# Varying the interface of a minibinder against 4-hydroxylaminobenzoate lyase

The target was 4-hydroxylaminobenzoate lyase from Pseudomonas putida, and the binder was a 72-residue miniprotein.

Target sequence: MNKRDELIGLCIDFLAKVKDKTANANIERWLNENYGPDSETYQKISTLVIDGVAEGWAANDEISGPHYRRSRLCEPCAETFYFSITAVYMDSKGHELDNQQRTFRGDYHSHPYGELNMVIPLDEGAVLAGPLGWQGAGWTAPAPGSQHYPEVKNGALIAFFFLPAGRISYDFQAQG

Starting design: GRPLTKKERAEQEYEIRLAAELLREWAEEIEDLKEELRQSGSGADKEEIRYDIRLTKSQMKIIIARVAKDIQ

Predicted structure:
């Protein structure tokens, strides 16, 4: 069994336990309590995801140069309880125009059915903006219908996330 | 479009159930917000509650449109 297949298997086991949970602040706290960085599940999944990014089979499609990359590892199917599985690599240092480390900002988007997102720092101190504040190693769980920019500071991280029905929309813009 | 395969129909049925559950929860939230609005004494608090109702309704419209777009 190759590393990608092992990763998908671990994700399926995880998804079986969360398939009936709707993303929100309570679920985000629950994920951080039960599947936080000290948990076997987080450690096994994050190790394989980091390997996948380094080996070029995860987060390998450049969106805007090498510092913003993405790949969907699995489309929604019965085996994944109709969740998609996606890895996104974001590096705040690749966008330093004035020699100051700045917040990287990805594409504005909405999660119609919410998102369960594992935050995997690659640099110490790297954090992702989330509904409950800046999140290092751990989870964010934006609620259904939320709209935001993914924002990263203090280095590189991987956002490894699960979307019910694989639904994400870039059709929204912040204007009145 | 063409008729859906069995796999495509199963995916559509999952998304319809997901949307229906979410719409029901949002409808309950709107009823709770309307009761809170009736109980509020502050003009500023009332306006915040009205905004939340409008936002929730807007989200419901988006989900309805998405599911309707997927139905052939």
């Amino acid at each position: 069994m190759n590393k990608r297949d092992e990763l998908i298997g671990l994700c399926i086991d995880f998804l079986a336990k969360v398939k009936d949970k709707t993303a929100n602040a309570n679920i985000e706290r629950w994920l951080n309590e039960n599947y936080g960085p000290d948990s076997e599940t987080y450690q096994k999944i994050s190790t394989l995801v980091i390997d996948g990014v380094a080996e070029g089979w995860a987060a390998n499609d450049e969106i805007s140069g090498p510092h913003y990359r993405r790949s969907r590892l699995c489309e929604p199917c019965a085996e994944t309880f109709y969740f998609s599985i996606t890895a996104v690599y974001m590096d705040s240092k690749g966008h330093e125009l004035d020699n100051q480390q700045r917040t990287f900002r990805g594409d504005y988007h909405s999660h119609p059915y919410g998102e369960l997102n594992m935050v995997i720092p690659l640099d110490e101190g790297a954090v992702l903006a989330g509904p409950l504040g800046w999140q290092g190693a751990g989870w964010t769980a934006p609620a259904p219908g939320s709209q935001h920019y993914p924002e990263v500071k203090n280095g590189a991280l991987i956002a490894f996330f699960f979307l019910p029905a694989g639904r994400i929309s870039y059709d929204f813009q912040a204007q009145g | 479009g063409r008729p859906l395969t069995k796999k495509e129909r199963a995916e559509q049925e999952y998304e319809i159930r997901l949307a229906a559950e979410l719409l029901r929860e949002w409808a309950e939230e709107i009823e709770d917000l309307k009761e809170e609005l009736r109980q509020s004494g502050s003009g500023a608090d009332k306006e915040e509650i009205r905004y939340d109702i409008r936002l929730t309704k807007s989200q419901m419209k988006i989900i309805i449109a998405r599911v309707a777009k997927d139905i052939q």

The starting design laid two helices against the target. Along helix 1, binder Glu11 and Tyr14 rested on target Tyr82, Glu15 hydrogen-bonded to target Tyr113 and paired with Arg167, and binder Leu18, Leu22 and Trp26 covered a patch formed by target Tyr113, Pro144 and Pro164. On helix 2, binder Ile62 met target Phe172, Ile63 met target Pro112 and Tyr113, and binder Arg66 and Asp70 lay near target Arg167.

All structures and binding effects described here were computed, not measured.

## 1. Tyr14 to Trp

Changing binder Tyr14 to Trp left predicted binding about the same. The larger ring kept the contacts with target Tyr82 and Ala165 and also reached Pro164, but the extra packing brought no clear benefit. The starting design remained the current lead.

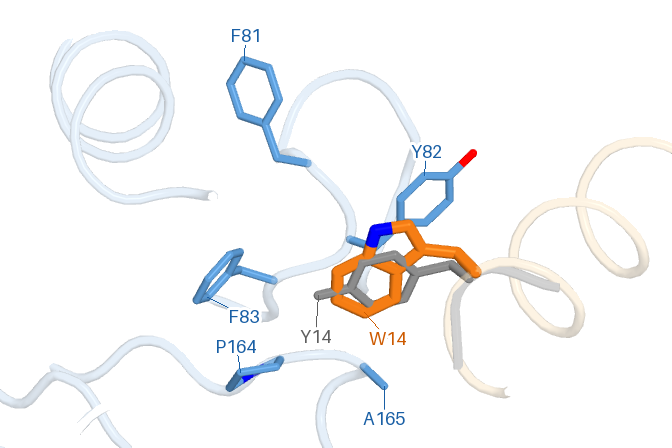
Tyr14 to Trp, with the old side chain gray, the new one orange, and target residues including Tyr82, Pro164 and Ala165 blue. In every panel, a dashed line is a polar contact in that particular model; the discussion ignores those that don't recur across predictions.

## 2. Glu21 to Arg and Asp70 to Ala

Together, Glu21 to Arg and Asp70 to Ala were predicted to boost binding. Binder Glu21 had lacked a steady partner, whereas arginine formed a salt bridge with target Asp20 and a hydrogen bond to Thr22. Binder Leu22 and Glu25 also engaged that threonine, while Ala70 gave up the salt bridge to target Arg167.

The new hold on the loop may have outweighed that loss, although neither substitution was tested alone. Both were carried forward.

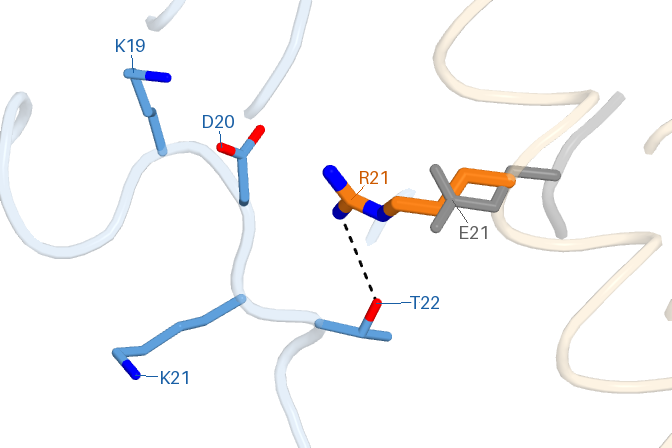
Glu21 to Arg beside target Lys19, Asp20, Lys21 and Thr22.

## 3. Arg66 to Asn

A large boost in predicted binding followed from Arg66 to Asn. The binder's arginine had touched target Pro112 while holding its positive charge close to target Arg167. The shorter, neutral asparagine kept the proline contact, so relief of charge repulsion is a likely explanation.

Elsewhere, binder Trp26 gained a hydrogen bond to the backbone of target Pro144, and binder Gln59 met target Gly145. This variant became the current lead.

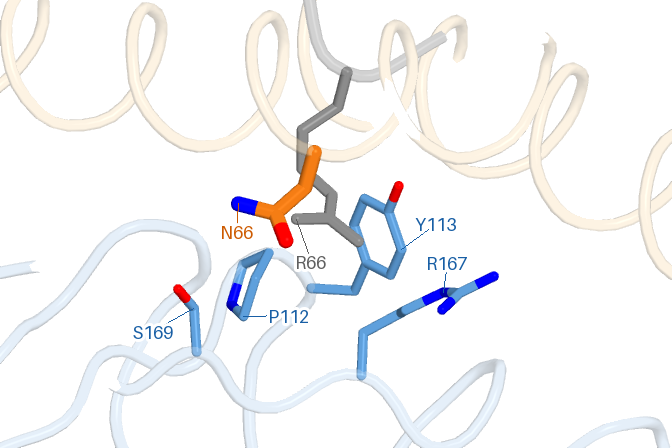
Arg66 to Asn near target Pro112, Tyr113, Arg167 and Ser169.

## 4. Ile62 to Thr

Ile62 to Thr was predicted to diminish binding sharply. In the current lead, this helix 2 isoleucine nestled among target Pro112, Gly145, Gln147 and Phe172. Threonine held none of those contacts steadily, probably because it was too small and polar for the site. Binder Trp26 also lost its hydrogen bond, and Ile62 was retained.

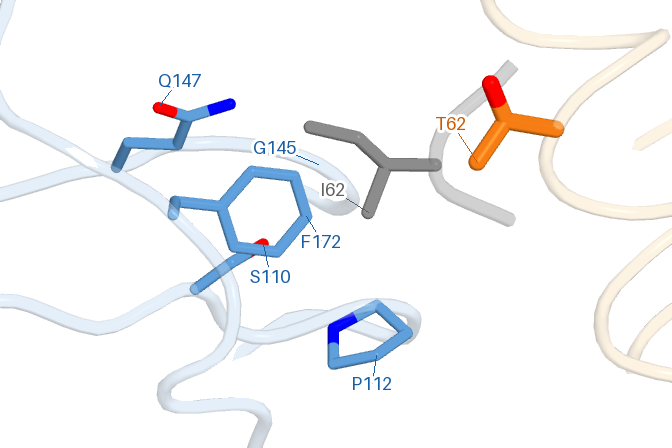
Ile62 to Thr among target Ser110, Pro112, Gly145, Gln147 and Phe172.

## 5. Glu15 to Phe and Ile62 to Trp

Combining Glu15 to Phe with Ile62 to Trp greatly diminished predicted binding. The binder could not be placed reliably, leaving its new contacts unknown. Phenylalanine cannot reproduce glutamate's bonds to target Tyr113 and Arg167, and tryptophan may have crowded the isoleucine's site. Either could have been responsible, and neither was kept.

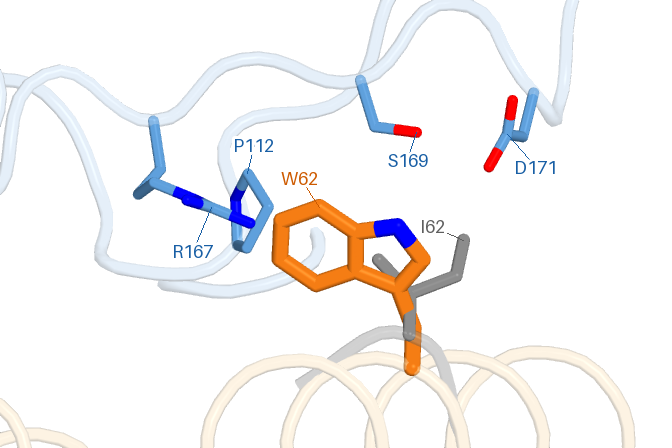
Ile62 to Trp near target Pro112, Arg167, Ser169 and Asp171, with the old binder superimposed on the new pose.

## 6. Glu15 to Thr and Gln59 to Leu

The variant carrying Glu15 to Thr and Gln59 to Leu was predicted to diminish binding severely, and was dropped. Its position on the target was uncertain. Short, uncharged threonine could not have kept the salt bridge to target Arg167, but the leucine, which replaced a glutamine lying against target Gly145, may also have contributed.

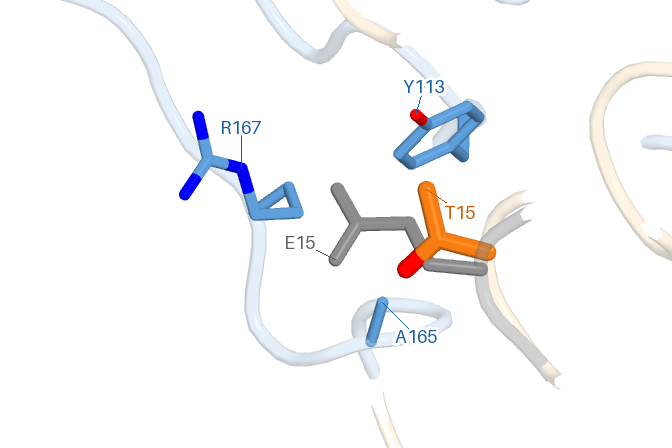
Glu15 to Thr with target Tyr113, Ala165 and Arg167.

## 7. Ala10 to Trp

With Ala10 to Trp, predicted binding diminished steeply. The helix 1 alanine had only grazed target Tyr82, and no dependable arrangement emerged for the variant. There may have been too little room for tryptophan, though the contacts did not establish a cause. Alanine stayed.

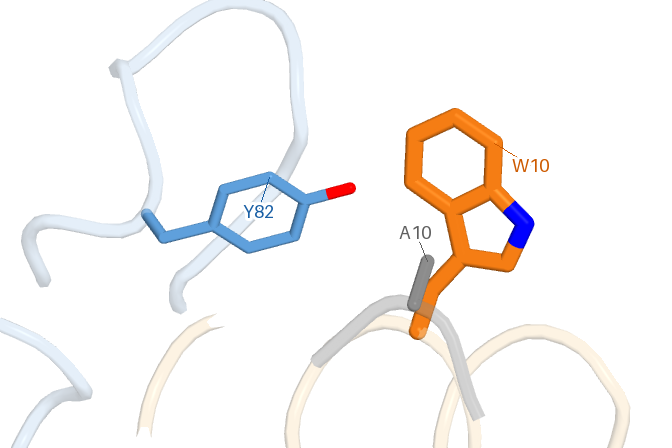
Ala10 to Trp beside target Tyr82.

## 8. Trp26 to Lys

Trp26 to Lys was predicted to boost binding slightly. Like tryptophan, lysine donated a hydrogen bond to the backbone of target Pro144, but it leaned on that proline instead of Ala143. Its flexible chain may have fitted the loop a little more easily. The current lead now carried Lys26.

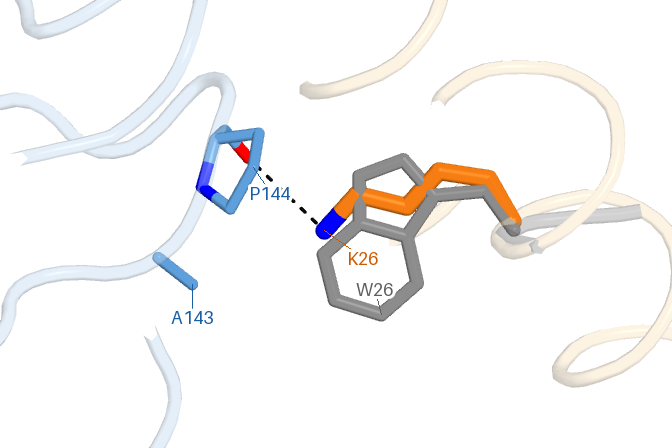
Trp26 to Lys next to target Ala143 and Pro144.

## 9. Arg21 to Asn and Gln59 to Leu

Pairing Arg21 to Asn with Gln59 to Leu strongly diminished predicted binding. The shorter asparagine lost the hydrogen bond to target Thr22, while leucine still touched target Gly145. Binder Lys26 also let go of target Pro144, and binder Ile62 of target Pro112. Lost reach at position 21 is a plausible cause, but the leucine's share could not be separated. The pair was discarded.

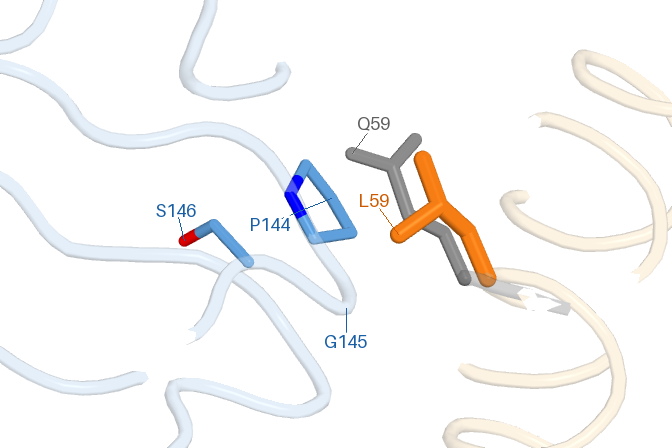
Gln59 to Leu alongside target Pro144, Gly145 and Ser146.

## 10. Glu11 to Val

Predicted binding was essentially unchanged by Glu11 to Val. Valine preserved the contact with target Tyr82 and added one with Pro76, suggesting that this helix 1 position did not depend on a negative charge. The current lead kept Glu11.

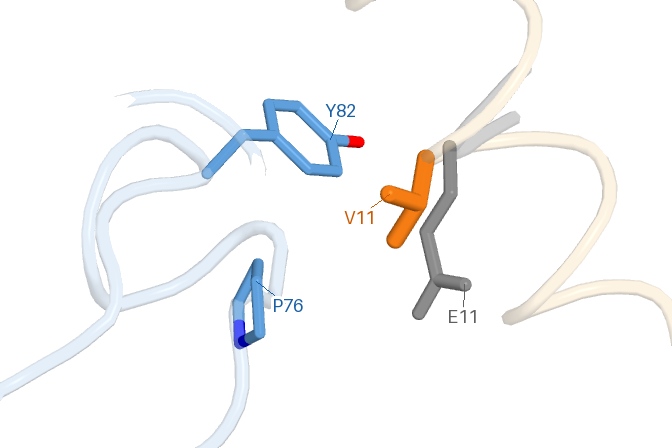
Glu11 to Val near target Pro76 and Tyr82.

## 11. Lys26 to Met

Lys26 to Met was predicted to diminish binding. Methionine still lay against target Pro144 but could not donate a hydrogen bond to its backbone, and binder Leu18 lost contact with target Pro164. Both lysine and tryptophan had supplied that bond, so a donor appeared useful here. Lysine was retained.

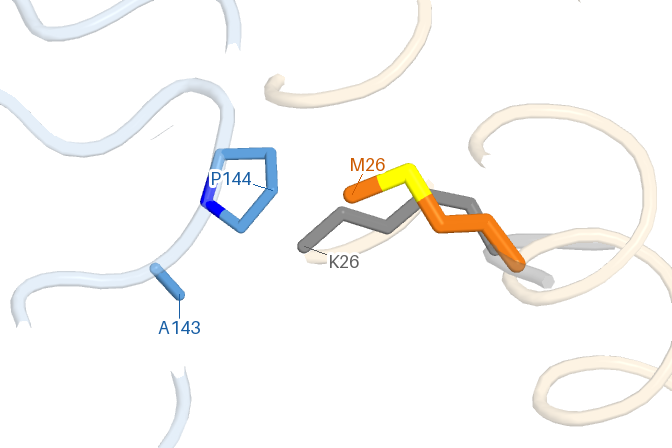
Lys26 to Met beside target Ala143 and Pro144.

## 12. Tyr14 to Ile and Lys26 to Trp

Introducing Tyr14 to Ile along with Lys26 to Trp diminished predicted binding by a wide margin. The binder shifted, with Ile14 touching target Pro76 as well as Tyr82 and Ala165, and Trp26 bonding to the backbone of target Asp20 instead of Pro144. Binder Arg21 lost its bond to target Thr22.

Tryptophan had earlier been only slightly less favorable than lysine, which suggests that the isoleucine, or the combination, caused the trouble. Neither substitution was adopted.

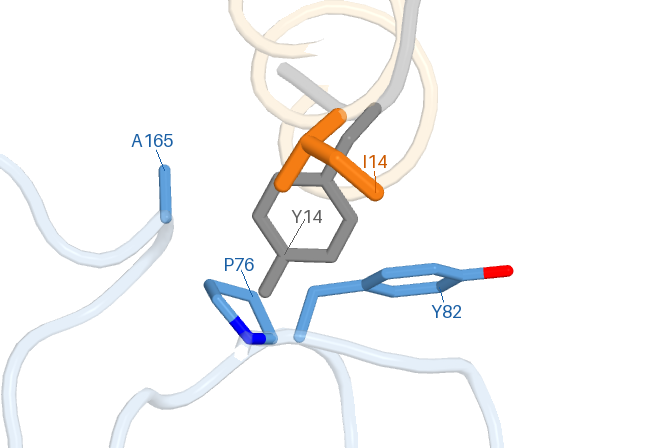
Tyr14 to Ile with target Pro76, Tyr82 and Ala165, the old binder overlaid on the new pose.

## 13. Glu25 to His

Glu25 to His made little difference to predicted binding. Glutamate had hydrogen-bonded to target Thr22, which histidine merely brushed. That bond seemed dispensable, perhaps because binder Arg21 also held the threonine. The current lead stood.

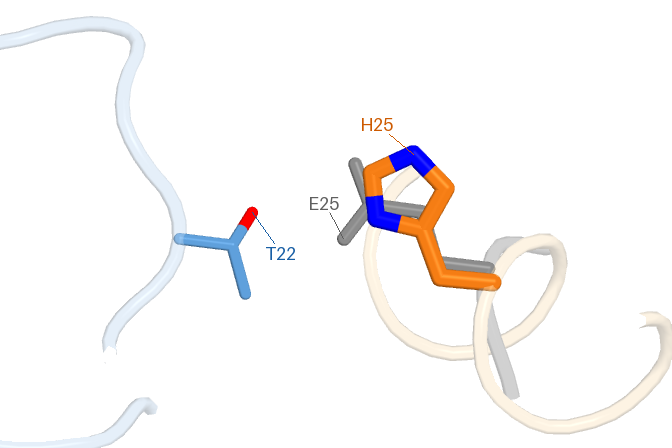
Glu25 to His next to target Thr22.

## 14. Ala19 to Trp and Ile63 to Leu

Jointly, Ala19 to Trp and Ile63 to Leu were predicted to diminish binding. Tryptophan pressed against target Tyr113, which alanine had scarcely reached, while leucine kept Tyr113 but lost target Pro144.

Nearby, binder Asn66 and Lys69 gained hydrogen bonds to target Tyr113 and Ser169, respectively, but binder Val67 lost its backbone bond to that tyrosine and Ile62 left target Pro112. The rearrangement may have cost more than it returned, and the pair was set aside.

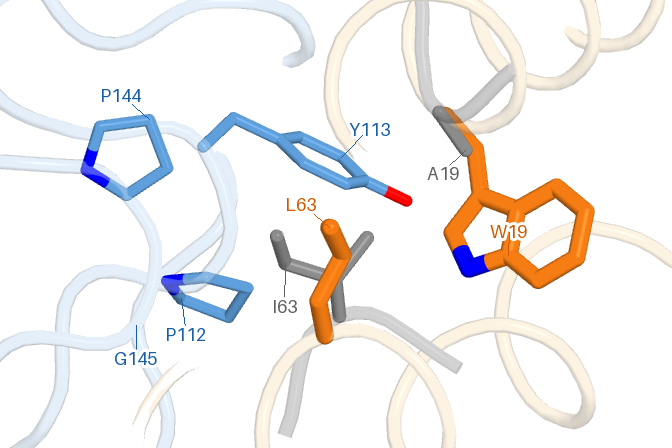
Ile63 to Leu and Ala19 to Trp around target Pro112, Tyr113, Pro144 and Gly145.

## The final design and what the target favors

The best design overall was variant 8, carrying Glu21 to Arg, Trp26 to Lys, Arg66 to Asn and Asp70 to Ala. Its interface was modelled with confidence, and it was predicted to bind far better than the start.

Final design: GRPLTKKERAEQEYEIRLAARLLREKAEEIEDLKEELRQSGSGADKEEIRYDIRLTKSQMKIIIANVAKAIQ

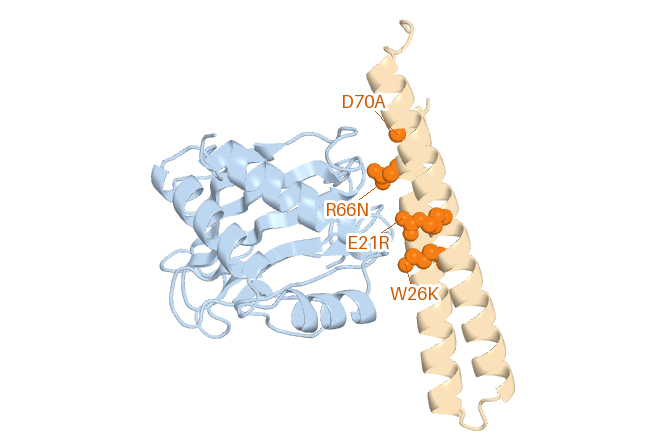
The final complex, with the target pale blue, the binder pale orange, and side chains that differ from the start as orange spheres.

The predictions favored a nonpolar center, with binder Leu18, Leu22 and Ile63 around target Tyr113, and Ile62 against target Pro112 and Phe172. Around it, they favored a hydrogen-bond donor at binder position 26 for the backbone of target Pro144, and a small neutral side chain at 66. Paired substitutions gave less direct support for Tyr14 against target Tyr82, Glu15 facing target Tyr113 and Arg167, and a long donor such as Arg21 reaching target Thr22.

Binder positions 11 and 25 tolerated the changes tried, and 14 accepted another aromatic ring. The predictions argued against a positive charge beside target Arg167, a small polar residue at binder position 62, and a bulky ring at 10.